# Reading a nanobody interface, one variant at a time

The target is ribose-phosphate pyrophosphokinase from Geminicoccus.

Target sequence: MKRDWPEPRPERTVIDPERLERILVQAAREGRPVSYRQVLDMFGQRLGSGTVGHLCRVLGVVDRARAEHGLPELACLVVRASDGQPGAGYFAAGDPQDPDARAALVARRQEQAFAWAGSL

Starting nanobody, numbered sequentially rather than by an antibody scheme: EVQLVESGGGVVQPGGSLRLSCAASGFTIIFFDMYWYRQAAGIERELIASISWNGKTKYVDSVKGRFTISRDNSENTMYLQMNSLRAEDTGLYYCAAREGITSDPDPEYWGQGTLVTVSS

Structure prediction before any mutation:
């Protein structure tokens, strides 16, 4: 039984907005982005189009609430491990389409989150 | 496409040193746990060193104090500095990687290997 016991993994849980915010505030305090897969793993969920889509909706809930209080967004901290950039769905219609301009925009938003978190 | 390309293997006398490199493309190593494995003829591949996505290093006893794993995020490259080489260090050295999550320890990606021969 012991030798057949798999390594513990996080129990699958709902992506709770308050817990998601706490995870991302901690990442901001550490001055570091996180990947979609890393965040989903903290909720025991597998990386996939459905789970990424759900994560993105909850990020929207978190950031709308933060905007009402004048706080920097946190969605910019969640990026693809392949290139360190958010998925295409992160960008709004008025945002740049050029990849270098997008990367600069994301870096600026991340720096705002890092600066805010550093005062905590 | 993810690729891991090892280099730096060669022939060296006992007591000598080599530095192996593992250049990664298709992903950003800061989100990944990365590993060095070694395979001698007729033996199963063995894990010898690892560096986690957050920088924590681990070594097997047979190489501890002689080998040093490190990475250069700006070059997207992991290294293995091998000192005080012994004949039993002879083998094919592989780098491996997986996205740094708590729930899945198995490597996702593997290099082709680089041969290290320690002989007089």
């Amino acid at each position: 039984m012991k030798r057949d016991w798999p390594e513990p993994r996080p129990e699958r849980t709902v992506i709770d907005p308050e817990r998601l915010e706490r995870i991302l505030v901690q990442a901001a305090r550490e001055g570091r982005p996180v990947s979609y897969r890393q965040v989903l793993d903290m909720f025991g969920q597998r990386l996939g189009s459905g789970t990424v889509g759900h994560l993105c909706r909850v990020l929207g809930v978190v950031d709308r609430a933060r905007a009402e209080h004048g706080l920097p967004e946190l969605a910019c901290l969640v990026v693809r491990a392949s290139d360190g950039q958010p998925g295409a769905g992160y960008f709004a219609a008025g945002d740049p389409q050029d990849p270098d301009a997008r990367a600069a925009l994301v870096a600026r938003r991340q720096e705002q989150a890092f600066a805010w978190a550093g005062s905590l | 496409e993810v690729q891991l390309v090892e280099s730096g293997g060669g022939v060296v006398q006992p007591g000598g040193s080599l530095r192996l490199s593992c250049a990664a493309s298709g992903f950003t190593i800061i989100f990944f746990d990365m590993y060095w494995y070694r395979q001698a003829a007729g033996i199963e591949r063995e894990l010898i060193a690892s560096i986690s996505w957050n920088g924590k290093t681990k070594y097997v006893d047979s190489v501890k104090g002689r080998f040093t794993i490190s990475r250069d995020n700006s070059e997207n490259t992991m290294y293995l500095q091998m000192n005080s080489l012994r004949a039993e260090d002879t083998g094919l050295y592989y780098c491996a990687a997986r996205e740094g999550i708590t729930s899945d320890p198995d490597p996702e990606y593997w290099g082709q290997g680089t041969l290290v021969t320690v002989s007089s």

Every structure here is computed, and every statement about binding is a prediction drawn from a modelled interface, not a measurement.

## CDR3 and the aromatic residues of CDR1

With the starting nanobody as the reference, what happens if CDR3 residue G100, whose backbone hydrogen-bonds to target Q38, gains a side chain through G100M? The modelled interface deteriorates sharply, and the variant cannot be placed reliably on the target. A backbone lying this close to its partner may leave too little room for something as long as methionine.

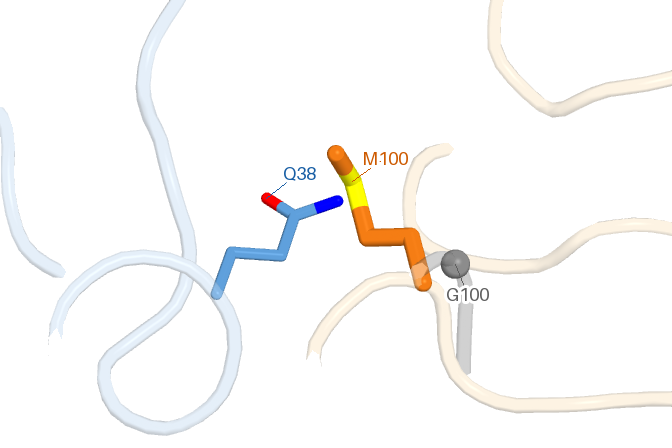
G100M is laid onto the reference pose beside target Q38, with the old residue in gray, the new one in orange and the target in blue. Here and below, any dashes link polar atoms that lie close in one sampled model; the discussion ignores those that don't recur across predictions.

What if the same glycine facing target Q38 takes a charge, G100K, while F32Y adds a hydroxyl to a CDR1 ring that only grazes target A81? The pair is predicted to destabilize the complex greatly, and no dependable binding arrangement emerges. Crowding at binder position 100 would fit both lysine and methionine, although the tyrosine could share the blame.

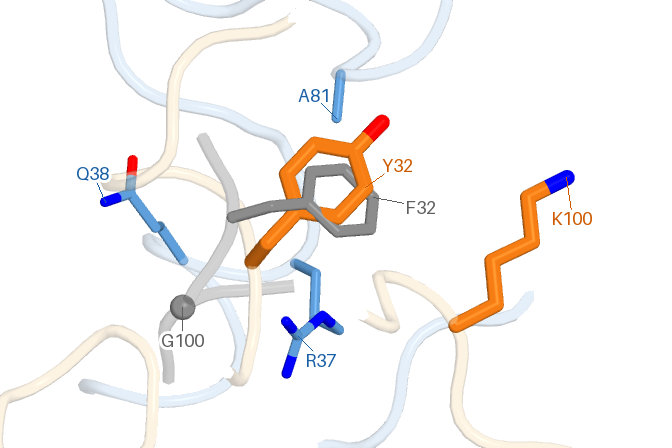
F32Y and G100K are shown with target R37, Q38 and A81.

In CDR1, F31 nestles against target P33, V34, S35, V79 and A81. How does a larger ring, F31W, fare there? This variant is predicted to destabilize the complex severely, and its position on the target is uncertain. The mostly nonpolar patch is assembled from separate loop stretches of the target, and its shape probably accommodates a phenyl ring better than the broader indole.

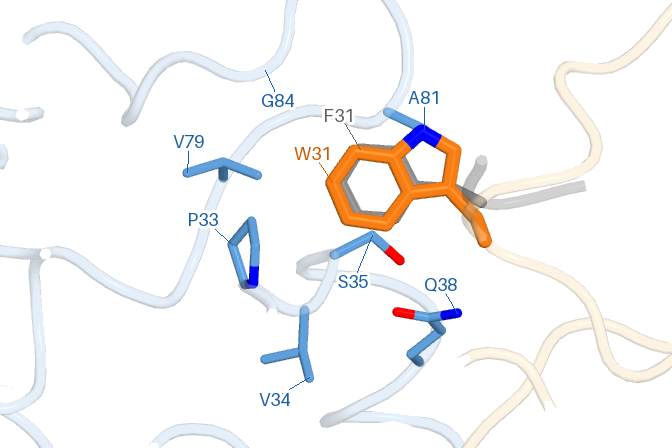
F31W is shown among target P33, V34, S35, V79 and A81.

CDR3 residue E99 forms a salt bridge with target R37, hydrogen-bonds to target S35, and rests against target R37 and A81. What does E99Y make of these neighbours? The modelled interface deteriorates badly, leaving no trustworthy contacts to inspect. Tyrosine can form hydrogen bonds and can lie against arginine, but it has no negative charge. The lost charge, the extra bulk or both may be responsible.

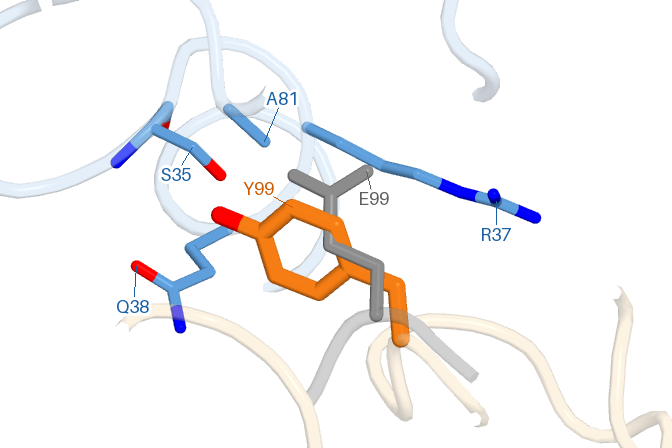
E99Y is laid onto the reference pose near target S35, R37, Q38 and A81.

Suppose F31E puts an acid in place of the ring that covers target P33, V34, S35, V79 and A81. What follows? A large destabilization is predicted, with no settled placement for the nanobody. Glutamate offers less nonpolar surface, and stripping water from a carboxylate is costly without a compensating partner, which probably makes it a poor match for this patch.

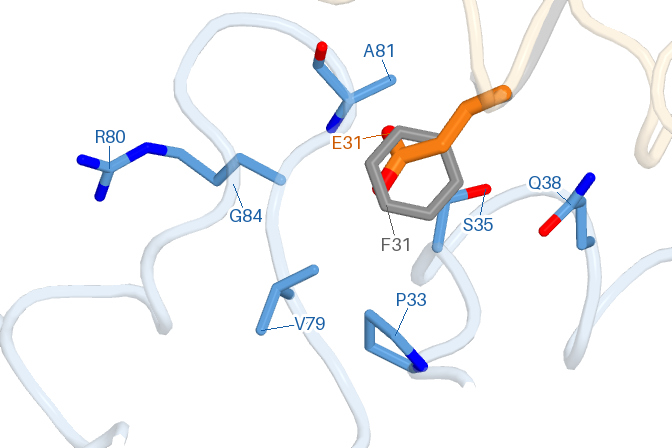
E31 from the F31E variant is laid onto the reference pose near target P33, S35, V79, R80 and A81.

CDR3 residue I101 lies against the target helix at R37, Q38 and D41, while CDR1 residue F27 just brushes target A81 and S82. What comes of combining F27L with I101Y? The modelled interface deteriorates, though less steeply than in the preceding variants, and the binding geometry is unclear. A long, flat tyrosine may fit the helix less well than a compact isoleucine, but its effect cannot be separated from that of F27L.

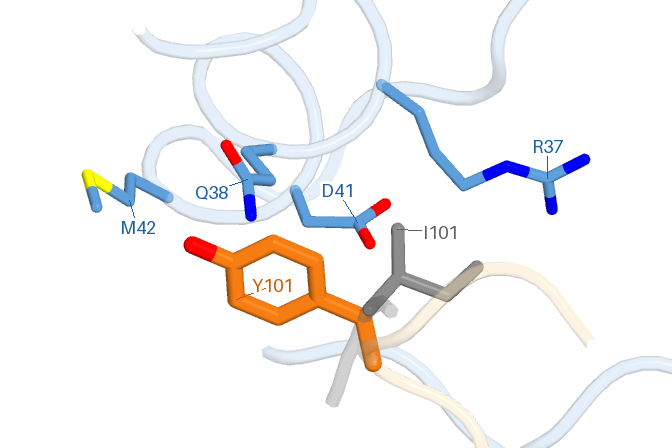
I101Y is shown beside target R37, Q38, D41 and M42.

Binder T102 hydrogen-bonds to target D41 through both backbone and side chain. How does T102S behave when paired with F27I, at the ring skimming target A81 and S82? Together they are predicted to destabilize the complex strongly, and no reliable pose results. Serine keeps the hydroxyl, but threonine's methyl group may help orient it. Equally, F27 may support the shape of CDR1, since both variants that replace it lose ground. Neither explanation is tested alone.

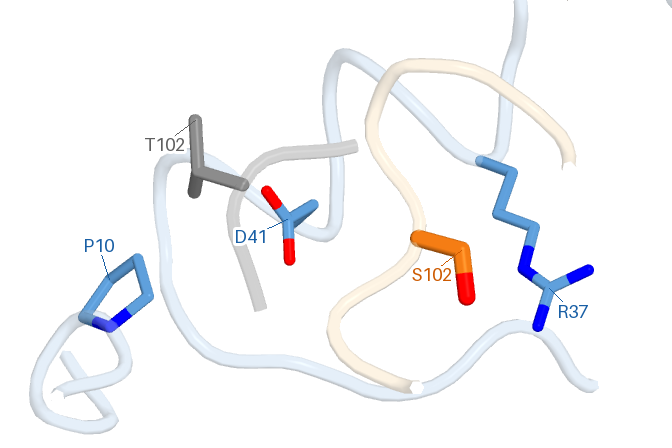
T102S is laid onto the reference pose with target P10, R37 and D41.

## The edges at target R32 and D83

The reference is still the starting nanobody, in which CDR2 residue N54 makes only glancing contact with target R32. What does N54K do? The modelled interface improves greatly, and this variant becomes the reference. K54 forms a salt bridge with target E30 and lies along target R32. The nanobody also shifts, and its S103 stops touching target R9. Lysine probably suits the site because its long chain can run past the arginine and deliver a positive charge to the glutamate.

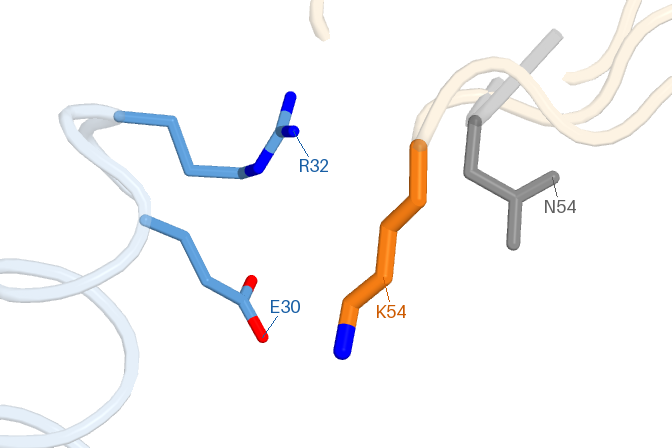
N54K is shown with target E30 and R32.

In CDR1, T28 shares a backbone-to-backbone hydrogen bond with target A81, and I30 scarcely reaches target P33. What is the effect of T28M together with I30Q? They are predicted to stabilize the complex substantially, and both join K54 in the reference. M28 keeps the backbone bond and adds packing against target D83, while Q30 remains at the fringe of target P33. The pose moves, and binder E108 loses its salt bridge with target R37. Methionine's reach is a plausible source of the gain, but the credit belongs to the pair.

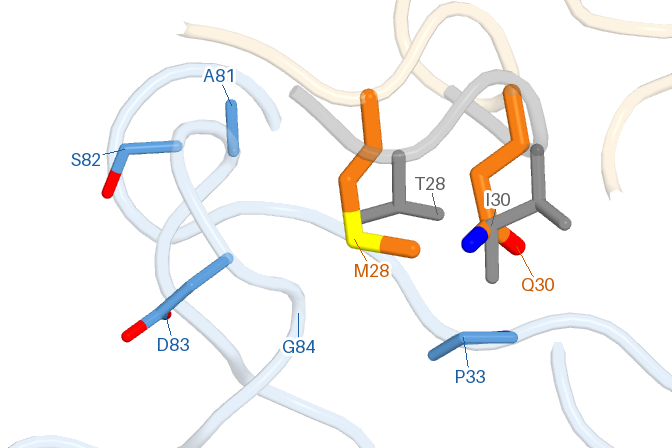
T28M and I30Q are shown with target P33, A81, S82, D83 and G84.

## Around target S35 and R37

Binder K54 now pairs with target E30 and leans on target R32, while binder E99 engages target S35 and R37. What if K54E reverses one charge and E99Q removes the other? The modelled interface deteriorates drastically, with no convincing placement left. E54 would bring a negative charge toward target E30, and Q99 could hydrogen-bond but could not form a salt bridge with target R37. Either change might account for the loss.

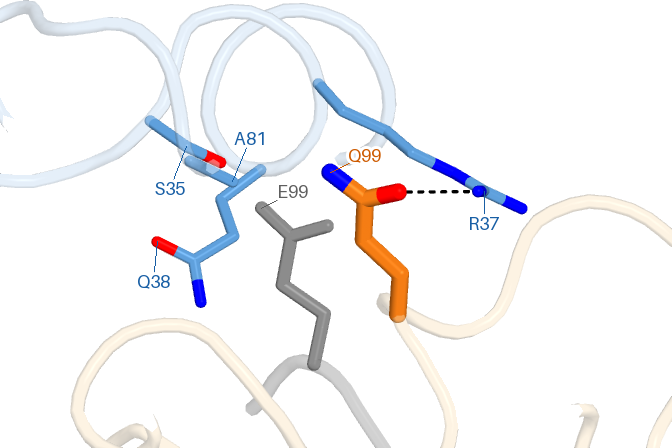
E99Q is shown near target S35, R37, Q38 and A81.

How does E99Y fare in the current reference, where the glutamate still hydrogen-bonds to target S35 and both touches and charge-pairs with target R37? Once more the mutation is predicted to destabilize the complex heavily, and the pose is unresolved. The same result in different backgrounds suggests a local preference for glutamate that the gains in CDR1 and CDR2 do not override.

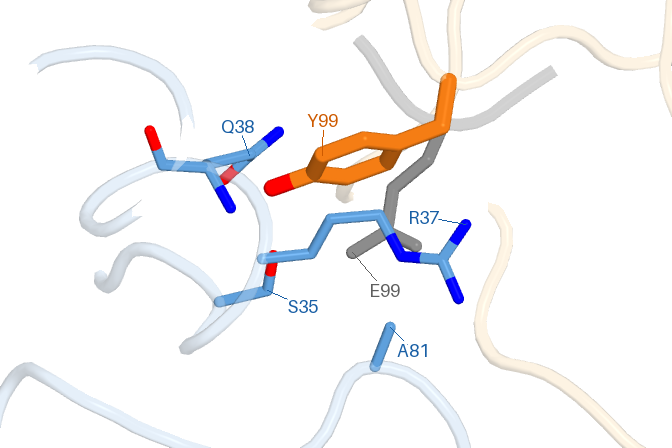
E99Y is laid onto the current reference pose beside target S35, R37, Q38 and A81.

Binder F31 covers target P33, V34, S35, V79 and A81, and its backbone now hydrogen-bonds to target Q38. What happens with F31M, which offers a flexible nonpolar chain? There is a large deterioration in the modelled interface. In a shifted pose, M31 retains the backbone bond and still meets target S35, V79 and A81, but it gives up target P33 and V34. Being hydrophobic is apparently not enough, and the flat phenyl ring seems to span the patch in a way methionine cannot.

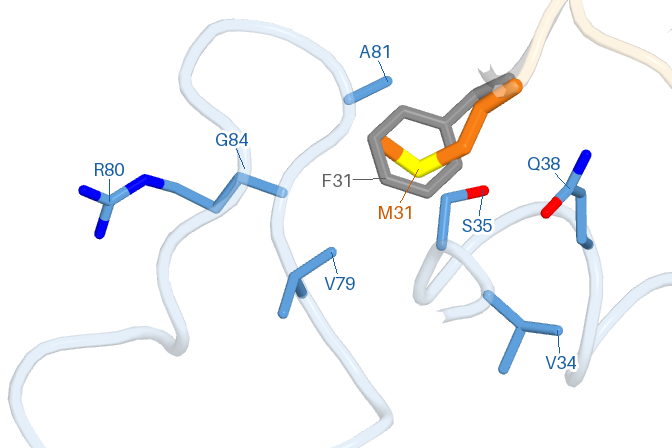
F31M is shown among target V34, S35, Q38, V79 and A81.

## The backbones of CDR3 and CDR1

CDR3 residue P105 has no lasting contact with the target. What should we expect from P105G? The mutation is predicted to stabilize the complex, and it is carried into the reference. G105 makes no steady contact either, but the pose adjusts: binder E108 regains its salt bridge with target R37, while binder S103 loses a hydrogen bond to target D41. Exchanging rigid proline for flexible glycine may let the loop settle more comfortably, though this trade of contacts does not by itself explain the gain.

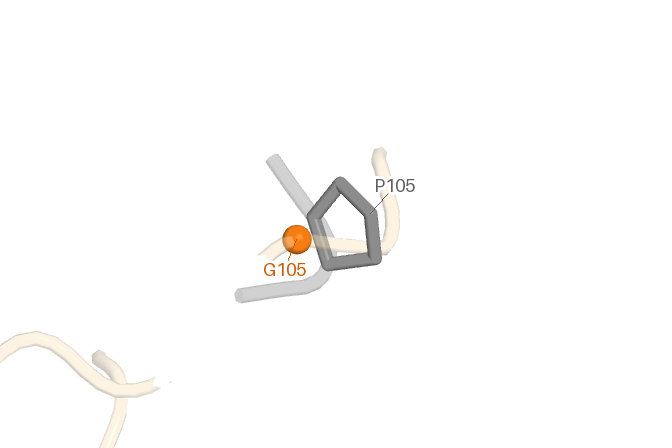
P105G is shown with no target residue near enough to be drawn.

What about glycine in CDR1, where M28G removes a side chain resting on target D83 from a residue whose backbone bonds to target A81? Here the modelled interface deteriorates severely, and the nanobody has no well-defined position. Glycine could in principle keep the backbone bond, but it forfeits the packing and may loosen the segment that presents that bond. The value of flexibility seems to depend on where it is introduced.

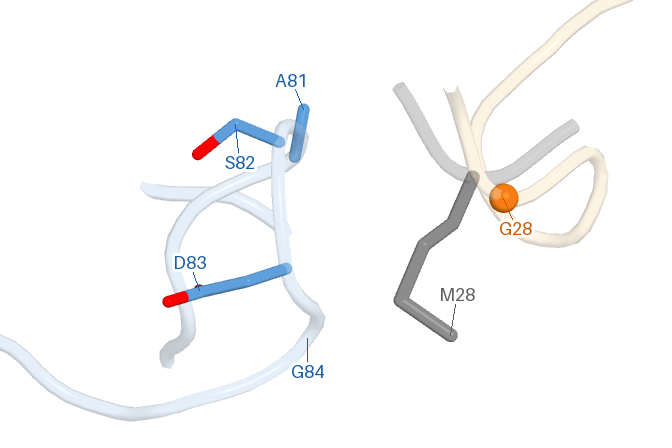
M28G is shown beside target A81, S82, D83 and G84.

Binder G26 lightly touches target S82, while binder F31 lies across target P33, V34, S35, Q38, V79 and A81, its backbone bonded to that same Q38. Where do G26R and F31N together take the design? They are predicted to destabilize the complex by a wide margin, and no pose can be trusted. A small polar amide is unlikely to replace the ring's nonpolar surface, which agrees with the other mutations of F31. The arginine's own contribution remains unknown.

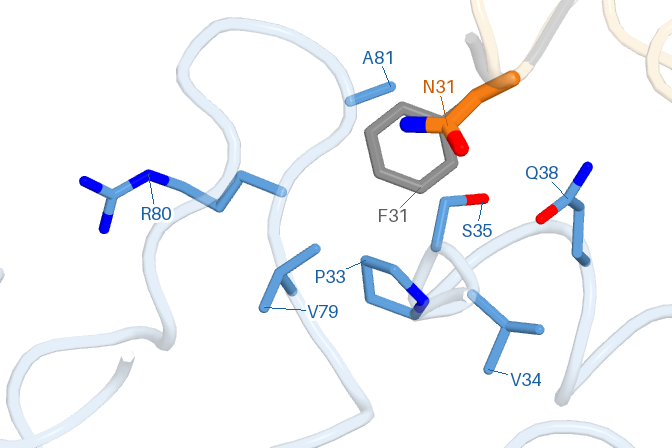
F31N is laid onto the reference pose among target P33, V34, S35, Q38, V79 and A81.

## From target R32 to Q38

In CDR2, W53 presses against target R32, V34 and Q38. What does the much smaller side chain of W53S bring? The modelled interface deteriorates steeply. S53 makes a backbone hydrogen bond to target R32, and binder M28 picks up contact with target G84. However, binder K54 no longer lies on target R32, binder G100 loses its bond to target Q38, and binder I101 parts from target R37. The indole probably acts as a broad support that helps seat both CDR2 and CDR3.

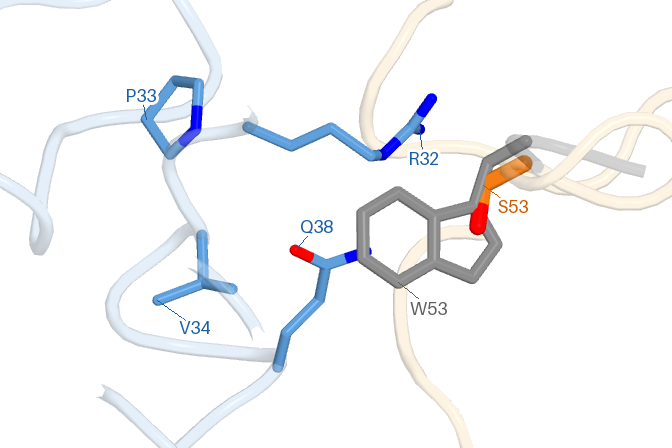
W53S is shown with target R32, P33, V34 and Q38.

Binder K54 forms its salt bridge with target E30, but lying along target R32 also puts it near a like charge. How does the balance fall with the uncharged K54L? A strong destabilization of the complex is predicted. L54 still rests on target R32, but the salt bridge is gone. Since asparagine also does much less well than lysine here, attraction to target E30 appears to outweigh any repulsion from the arginine.

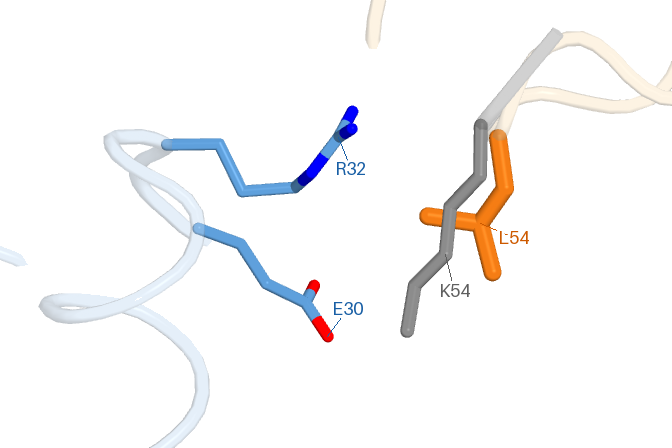
K54L is shown with target E30 and R32.

What happens when G100A adds a methyl group to the CDR3 glycine whose backbone bonds to target Q38? The modelled interface is essentially unchanged, and the reference keeps its glycine. A100 preserves the backbone hydrogen bond. Glycine itself therefore seems dispensable, and the trouble with methionine, and possibly lysine, is more likely a matter of size.

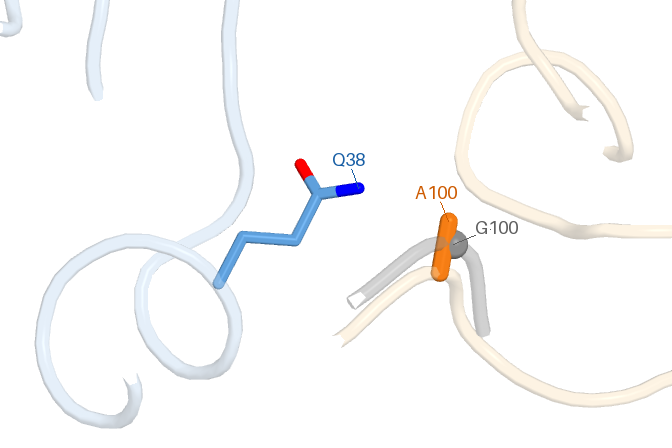
G100A is shown beside target Q38.

## The whole interface

The best design of the series carries T28M, I30Q, N54K and P105G. Its interface is modelled with confidence, and the complex is predicted to be far more stable than that of the starting nanobody.

Its sequence is: EVQLVESGGGVVQPGGSLRLSCAASGFMIQFFDMYWYRQAAGIERELIASISWKGKTKYVDSVKGRFTISRDNSENTMYLQMNSLRAEDTGLYYCAAREGITSDGDPEYWGQGTLVTVSS

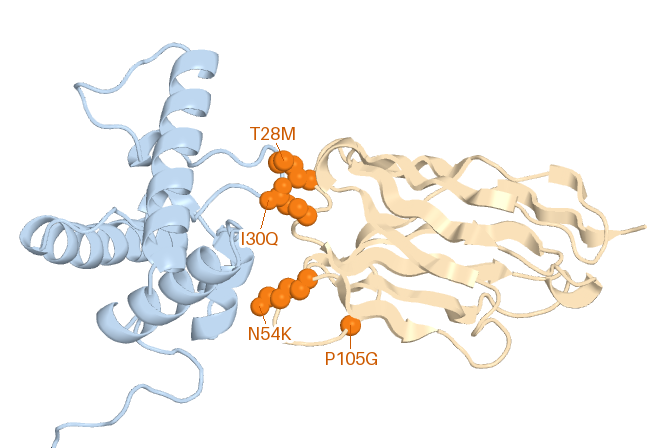
The whole final complex is shown with the target in pale blue, the binder in pale orange and the side chains that differ from the start as orange spheres.

So what does this target want from a binder? In CDR1, the predictions favor phenylalanine at position 31, spread over the patch formed by target P33, V34, S35, V79 and A81. They also favor a residue at 28 that holds its backbone against target A81 while reaching target D83, as methionine does in the company of binder Q30. In CDR2, they favor a broad tryptophan at 53, against target R32, V34 and Q38, and a long, positive lysine at 54 to pair with target E30.

Along the target helix, the preferred CDR3 has glutamate at 99 for target S35 and R37, and glycine or alanine at 100 with its backbone bonded to target Q38. The best model also keeps binder I101 against the helix, T102 bonded to target D41 and E108 paired with target R37, although none of these is tested alone. At binder position 105, away from direct contact, glycine is favored over proline.

The predictions argue against a larger, charged or more flexible replacement for F31, against cutting back the side chains at 28 and 53, against a long side chain at 100, and against giving up the complementary charges at 54 and 99.